The target is small ribosomal subunit protein bS6 from Bacillota.

Target sequence: MRPYELMYIVRPDIEEEKLTQVIEKFSNLIVKEGGEVTKTDKWGKRKLAYVINDKWSEGFYTLVHFNGQPEVVNELDRVMKLTEDVVRHMITRIEE

Starting antibody Fv, with heavy (HC) and light (LC) chains each numbered sequentially: VH: QVQLVQSGAEVKKPGASVKVSCKAFGYTSLLYVIHWVRQAPGQGLEWVGWILMWTLLTNYAQKFQGRVTMTRDTSISTAYMELSRLRSDDTAVYYCAREILSQKHLSIWGQGTMVTVSS VL: DIQMTQSPSSVSASVGDRVTIACRASESISNYLNWYQQRPGKAPQLLIYAASNLRSGVPSRFSGSGSGTDFTLTINSLQPEDFATYYCQQSKTPTSTFGGGTKLEIK

Predicted structure:
Amino acid sequence: MRPYELMYIVRPDIEEEKLTQVIEKFSNLIVKEGGEVTKTDKWGKRKLAYVINDKWSEGFYTLVHFNGQPEVVNELDRVMKLTEDVVRHMITRIEE
Amino acid sequence: QVQLVQSGAEVKKPGASVKVSCKAFGYTSLLYVIHWVRQAPGQGLEWVGWILMWTLLTNYAQKFQGRVTMTRDTSISTAYMELSRLRSDDTAVYYCAREILSQKHLSIWGQGTMVTVSS
Amino acid sequence: DIQMTQSPSSVSASVGDRVTIACRASESISNYLNWYQQRPGKAPQLLIYAASNLRSGVPSRFSGSGSGTDFTLTINSLQPEDFATYYCQQSKTPTSTFGGGTKLEIK
Repeated sequence: MRPYELMYIVRPDIEEEKLTQVIEKFSNLIVKEGGEVTKTDKWGKRKLAYVINDKWSEGFYTLVHFNGQPEVVNELDRVMKLTEDVVRHMITRIEE
Repeated sequence: QVQLVQSGAEVKKPGASVKVSCKAFGYTSLLYVIHWVRQAPGQGLEWVGWILMWTLLTNYAQKFQGRVTMTRDTSISTAYMELSRLRSDDTAVYYCAREILSQKHLSIWGQGTMVTVSS
Repeated sequence: DIQMTQSPSSVSASVGDRVTIACRASESISNYLNWYQQRPGKAPQLLIYAASNLRSGVPSRFSGSGSGTDFTLTINSLQPEDFATYYCQQSKTPTSTFGGGTKLEIK
């Protein structure tokens, strides 16, 4: 298993309860696919100076550290692309 | 090999602005933060701020709020720090340094850029 | 902002000596404390991260300890190349801060 880092942004007008559900959804997905979540760091709502998807934006940033095989990363990436509440995401392998 | 290469030394007059660049080599992800740290002659390290290369999210030390702007160009993997309304006590070496978000330390440093502000 | 206080501000020691440098945070930073070495005219270099983890390639004579608010960097059997200034840095909060530095002078 290799260490990975996921950061994603959820739309700013989401209700708190639904934001919690989105965060839990992805944590559960990582575990379901055989990975291990090692840290979840909620950065909260942040404003951006530059346009995301053609406008000035803000959103809820969440940082997730996890261990897994590439298959976990591929499935996570696929599901995040299909989740409308997720504005943007990025997964990177942590280099030693 | 991962490297940060900074732009060359600058000499500026009080009231001017300076823009220092920091180009990253050997790294293909945007999920990292570039910190800017300065050091006046004979003095310690002073944290200026950071920029997330992915989304332009920034965080500045309170001392520099209103005078510093950090930007980046992802197409050339380059971060910029611009400091405006320069004064003589802004004379310092300005370093960029990389943080991979999960690591919370500055393992890769640029060579430094000397900025001299003199009348 | 979390204040980082280093002591001593300078120390003079001989080759082979054991040197200890202290760093104190104004509030708990758990283990989010890093140590850097800066040789004259050079960029700082990471020595120790997360209070006690030695960066790959750093000699084993360097060690770090502590958690919460009180941290130490120890150099066992000081070498001539260890002449440098040492900085602690807290990385718990988004607004990072450095200690004031400790200049190590070798007799």

All structures and binding outcomes here are computed predictions, and none has been measured.

## Design 1

Is binding predicted to be stronger or weaker with LC p.Pro94Phe? Much stronger, and this design replaces the start as the reference, the one on which further swaps are made. The proline in CDR-L3 has no lasting contact with the target, whereas phenylalanine lies against target Trp43 and Arg46. An aromatic ring probably suits the flat faces of both side chains.

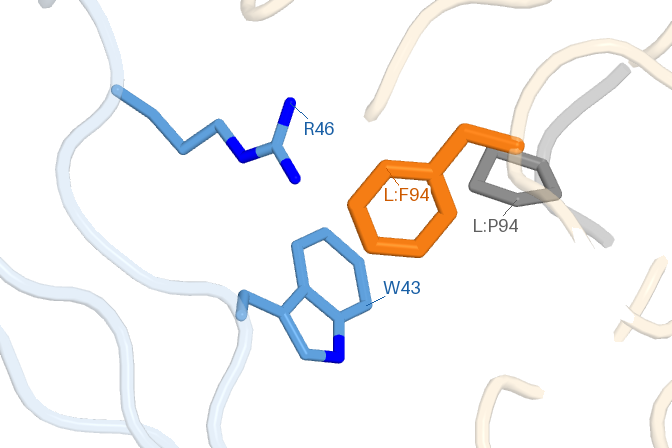
LC p.Pro94Phe beside target Trp43 and Arg46, with the old side chain gray, the new one orange and target residues blue. Only one of the repeated predictions is pictured each time, with dashes for its possible hydrogen bonds; the discussion ignores those that don't recur across predictions.

## Design 2

Do HC p.Leu31Asp and HC p.Leu57Phe reduce predicted binding? Yes, severely, and the reference stays. HC Leu31 rests on target Glu5, Met7, Met90 and Thr92, and HC Leu57 on target Trp43, Arg46 and Tyr61. The variant cannot be placed reliably, so its contacts are unknown. Aspartate seems ill suited to methionines and a glutamate, but either swap could be responsible.

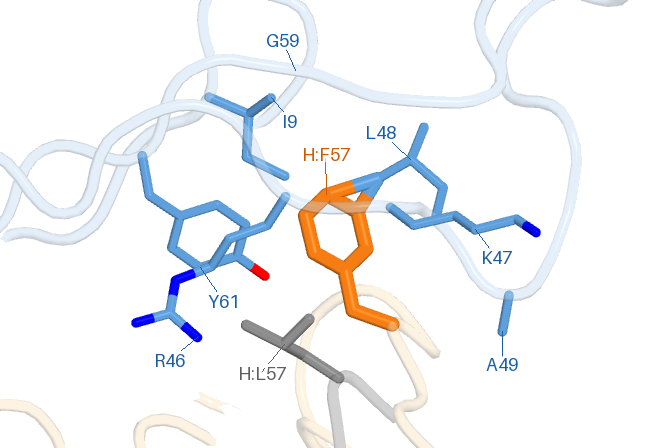
HC p.Leu57Phe with target residues including Arg46, Leu48 and Tyr61.

## Design 3

Are HC p.Trp54Lys and HC p.Ser102Gln harmful or helpful to the modelled complex? Very harmful, so neither is kept. HC Trp54 covers target Met7, Ile9, Arg88, His89 and Met90, while HC Ser102 sits against target His65. No dependable structure emerges for the variant. Lysine may bring unwelcome charge near target Arg88, and glutamine may crowd the serine's site.

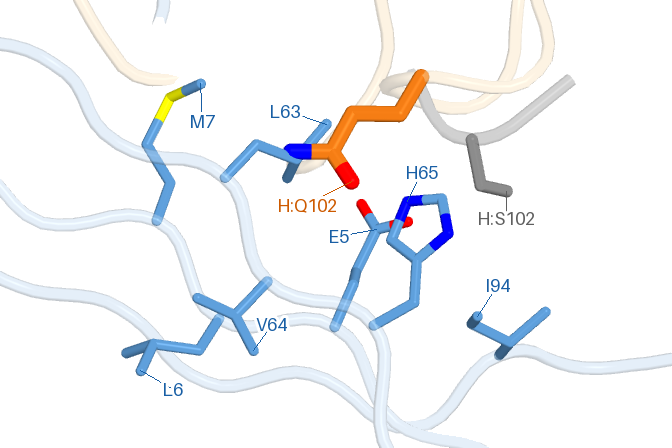
HC p.Ser102Gln, laid onto the reference pose, near target Glu5, His65 and Ile94.

## Design 4

With HC p.Ile100Val and HC p.Leu101Asn, does the design lose or gain predicted affinity? It loses affinity, and the reference stands. Valine gives up the isoleucine's faint touch on target Glu5. HC Leu101 nestles against target Met7, Trp43 and Leu63, but asparagine only grazes target Glu5, His65 and Ile94. A polar amide at this nonpolar patch is the likelier cost, though the swaps are not separated.

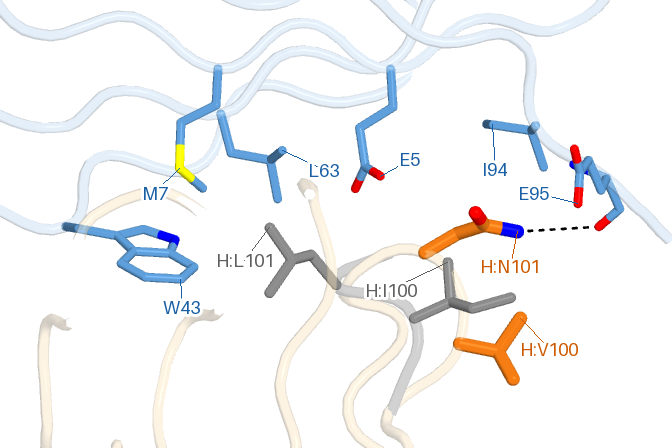
HC p.Leu101Asn and HC p.Ile100Val near target Glu5, Met7, Trp43 and Leu63.

## Design 5

Briefly, what do HC p.Leu57Gly and HC p.Lys104Ser do to predicted binding? They impair it greatly and are dropped. With no credible placement for the variant, the explanation rests on the reference. Glycine would remove the side chain that meets target Trp43, Arg46 and Tyr61. That looks costlier than losing HC Lys104, which merely brushes target Lys39 and Asp41.

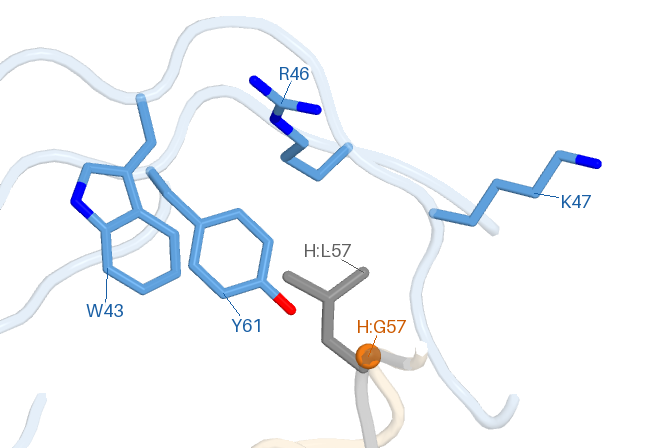
HC p.Leu57Gly, laid onto the reference pose, with target Trp43, Arg46, Lys47 and Tyr61.

## Design 6

Should HC p.Leu57Tyr with HC p.Ser102Gly count as a predicted downgrade? Yes, and the reference is unchanged. Tyrosine retains target Trp43 and Arg46, hydrogen bonding to the latter, but leaves target Tyr61. Glycine trades the serine's contact with target His65 for a backbone hydrogen bond to target Lys39. HC Trp50 and HC Leu52 also reach target Trp43, so new contacts alone do not ensure a better design.

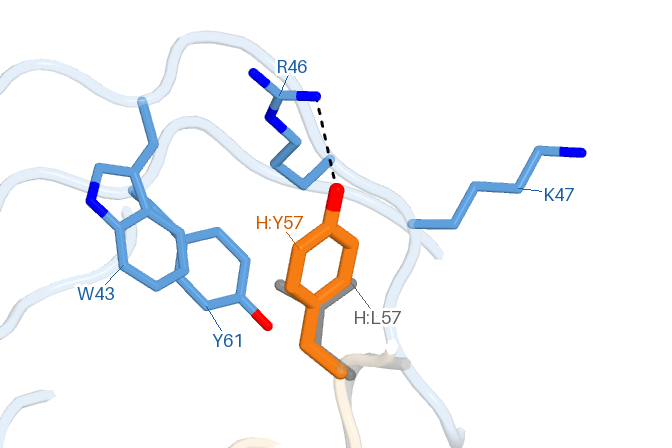
HC p.Leu57Tyr beside target Trp43, Arg46, Lys47 and Tyr61.

## Design 7

Which word fits the predicted binding of HC p.Leu56Gly with HC p.His105Arg, stronger or weaker? Stronger, and both swaps enter the reference. Glycine only skims target Ala49, where leucine rested, and neither residue at HC 105 holds a contact, so the swapped side chains explain little. Elsewhere, HC Leu52 meets target Tyr61, HC Thr55 meets target Leu48, and HC Ser102 hydrogen bonds to target Glu5. Glycine's flexibility may let CDR-H2 settle closer.

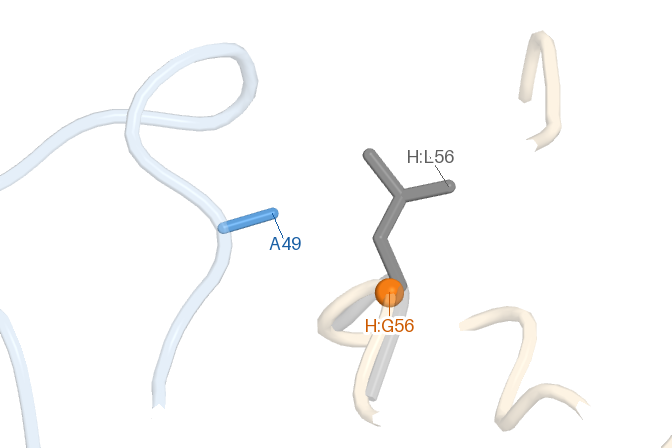
HC p.Leu56Gly next to target Ala49.

## Design 8

Is HC p.Thr55Ser expected to reduce binding? Yes, so threonine stays. Both residues hydrogen bond to target Tyr61 and pair backbones with target Ala49. Serine, lacking the methyl group, loses target Leu48, and HC Leu52 parts from target Tyr61. A hydrogen bond from LC Tyr32 to target Lys39 also goes. The site appears to reward nonpolar packing alongside the hydroxyl.

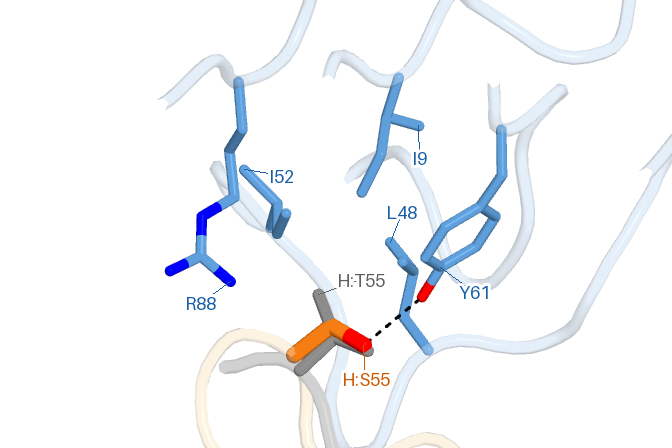
HC p.Thr55Ser near target Ile9, Leu48 and Tyr61.

## Design 9

Do HC p.Leu31Tyr and HC p.Leu57Met help or harm the predicted complex? They harm it badly and are discarded. Methionine keeps the partners of HC Leu57. Tyrosine gains a hydrogen bond to target Glu5 but loses target Met7, while HC Ser29 releases target Thr92 and HC Leu30 releases target Met90. This suggests that the larger ring displaces CDR-H1, although methionine may contribute to the loss.

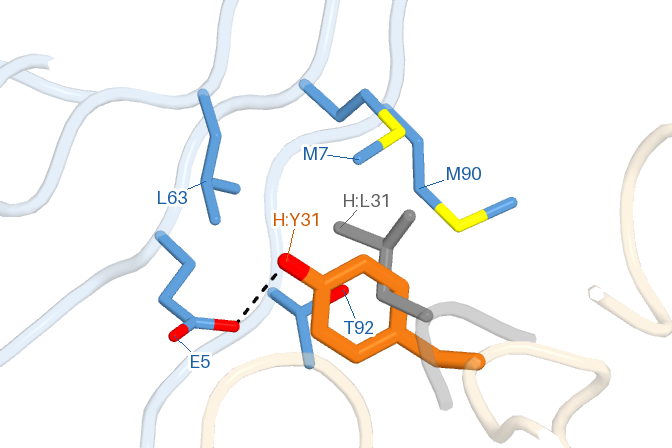
HC p.Leu31Tyr among target Glu5, Met7, Met90 and Thr92.

## Design 10

Does a design carrying HC p.Val33Leu and HC p.Trp54Phe gain or lose computed affinity? It gains, becoming the reference. HC 33 has no steady target partner before or after. Phenylalanine holds target Met7, Arg88, His89 and Met90 but gives up the tryptophan's contact with target Ile9, and LC Tyr32 loses its hydrogen bond to target Lys39. These contacts do not explain the gain, though a smaller ring apparently suffices.

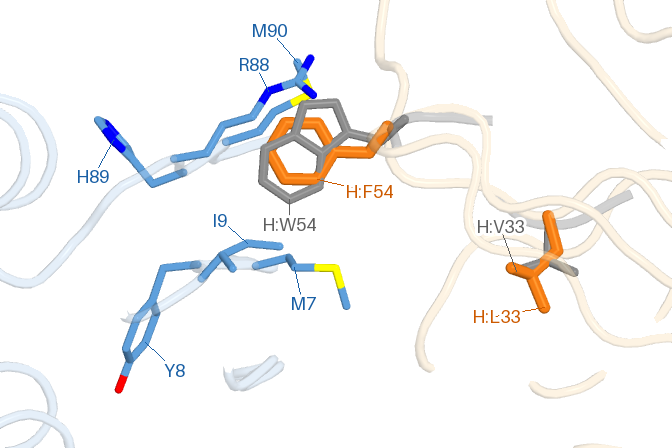
HC p.Trp54Phe and HC p.Val33Leu with target Met7, Ile9, Arg88, His89 and Met90.

## Design 11

In short, how does HC p.Leu57Gln affect modelled binding? It impairs it, and leucine is retained. Glutamine still meets target Arg46 and Tyr61 and adds a hydrogen bond to the backbone of target Lys47. However, it loses target Trp43, which HC Trp50 now contacts. The polar gain seemingly fails to repay the loss of leucine's fit between the aromatic rings.

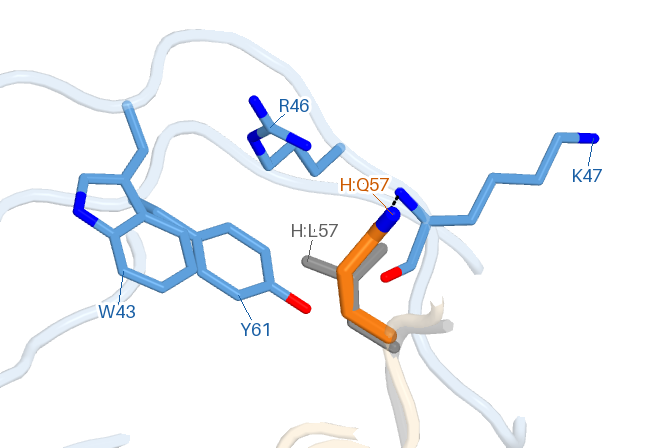
HC p.Leu57Gln beside target Trp43, Arg46, Lys47 and Tyr61.

## Design 12

Is HC p.Leu101Lys a predicted downgrade from the reference? Yes, a large one, and it is not kept. Lysine still lies along target Trp43 and Leu63 but loses target Met7. Placing a charge in this hydrophobic patch is probably expensive, and a new salt bridge between HC Arg105 and target Glu96 does not compensate.

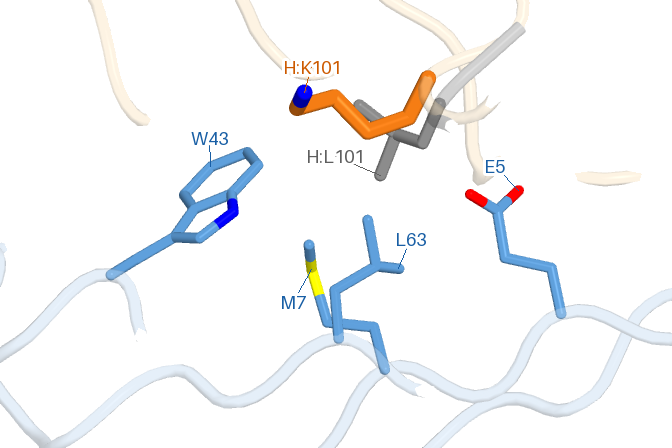
HC p.Leu101Lys with target Glu5, Met7, Trp43 and Leu63.

## Design 13

Stronger or weaker: what binding is expected from HC p.Leu31Arg with HC p.Trp50Phe? Far weaker, so the reference holds. HC Leu31 sits among target Glu5, Met7, Met90 and Thr92, whereas HC Trp50 only grazes target Trp43. The variant's placement is too uncertain to read contacts from. A long, charged arginine plausibly fits the leucine's site poorly, but neither swap is tested alone.

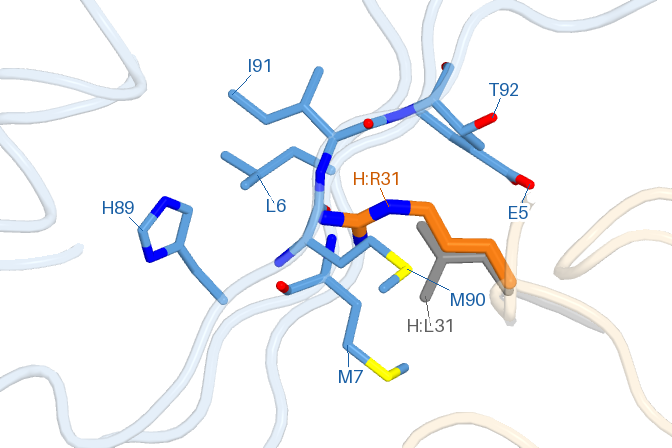
HC p.Leu31Arg, laid onto the reference pose, near target Glu5, Met7, Met90 and Thr92.

## Design 14

Do HC p.Gly56His and HC p.Ser102Ala reduce computed binding? Yes, and both are set aside. Histidine reaches target Tyr50, but neighboring HC Thr55, while gaining target Ile9, loses target Leu48 and its backbone pairing with target Ala49. Alanine meets target Glu5, His65 and Ile94, yet can hydrogen bond to that glutamate only through its backbone. A disturbed CDR-H2, the missing hydroxyl or both could account for the decline.

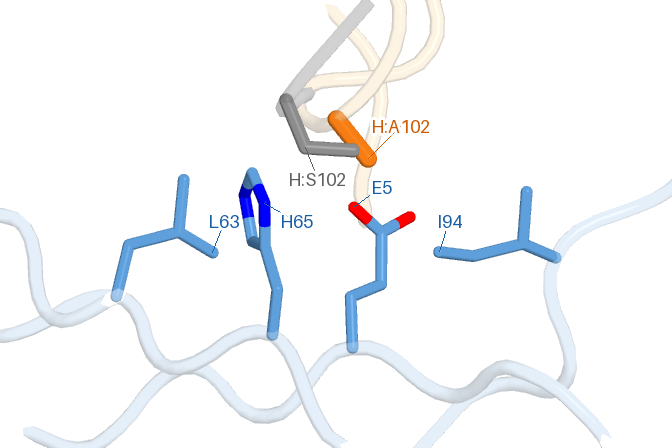
HC p.Ser102Ala beside target Glu5, Leu63, His65 and Ile94.

## Design 15

Is pairing HC p.Leu57Tyr with HC p.Leu101Lys predicted to be helpful or harmful? Very harmful, leaving the reference in place. Both leucines contact target Trp43, and with them replaced no trustworthy complex is predicted. The lysine alone is very damaging in design 12, so it may be enough to explain this result.

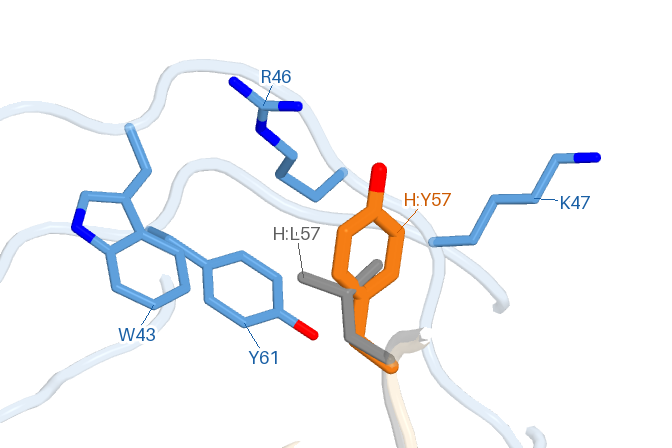
HC p.Leu57Tyr, laid onto the reference pose, with target Trp43, Arg46, Lys47 and Tyr61.

## Design 16

Is predicted affinity lost or gained with HC p.Leu101Pro and HC p.Gln103Leu? It is gained, and both swaps are kept. Proline retains target Leu63 and meets target Glu5, while leaving target Met7 and Trp43. HC Gln103 only skims target Ile94 and Glu95, but leucine settles against target Ile94 and Glu96. HC Arg105 also forms a salt bridge with target Glu96, and LC Tyr32 regains its hydrogen bond to target Lys39. Proline may stiffen CDR-H3 while leucine adds packing, though their shares are unknown.

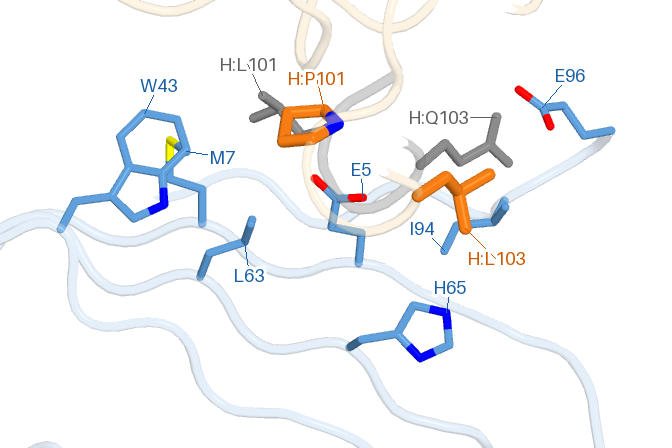
HC p.Leu101Pro and HC p.Gln103Leu near target Glu5, Leu63, Ile94 and Glu96.

## What the predictions favor

Design 16 ranks best overall, with predicted binding far above the start. It carries LC p.Pro94Phe and the HC swaps p.Val33Leu, p.Trp54Phe, p.Leu56Gly, p.Leu101Pro, p.Gln103Leu and p.His105Arg.

Its sequence: VH: QVQLVQSGAEVKKPGASVKVSCKAFGYTSLLYLIHWVRQAPGQGLEWVGWILMFTGLTNYAQKFQGRVTMTRDTSISTAYMELSRLRSDDTAVYYCAREIPSLKRLSIWGQGTMVTVSS VL: DIQMTQSPSSVSASVGDRVTIACRASESISNYLNWYQQRPGKAPQLLIYAASNLRSGVPSRFSGSGSGTDFTLTINSLQPEDFATYYCQQSKTFTSTFGGGTKLEIK

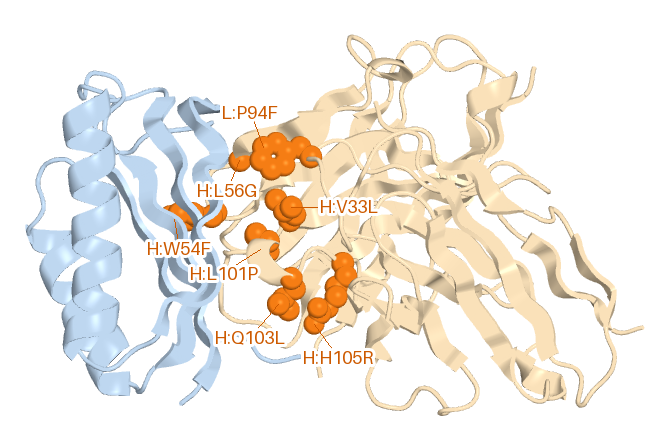
The whole final complex, with the target pale blue, the binder pale orange and side chains that differ from the start as orange spheres.

The predictions favor nonpolar cover across the target's strands: leucine at HC 31 and an aromatic ring at HC 54 over target Met7 and Met90, and leucine at HC 57 with phenylalanine at LC 94 against target Trp43 and Arg46. Of the retained swaps, only the one at LC 94 is tested alone. Threonine at HC 55 supplies both a hydrogen bond to target Tyr61 and packing against target Leu48, with glycine next to it in the better designs.

In CDR-H3, the favored combination is a nonpolar residue at HC 101, serine at HC 102 bonding to target Glu5, leucine at HC 103 against target Ile94, and arginine at HC 105 paired with target Glu96.

Single swaps argue against lysine at HC 101, glutamine at HC 57 and serine at HC 55. Paired swaps argue, less directly, against charge or extra bulk at HC 31, lysine at HC 54, asparagine at HC 101 and the other replacements tried at HC 57 and HC 102. Above all, the predictions disfavor trading a snug nonpolar side chain for a charge or an extra hydrogen bond.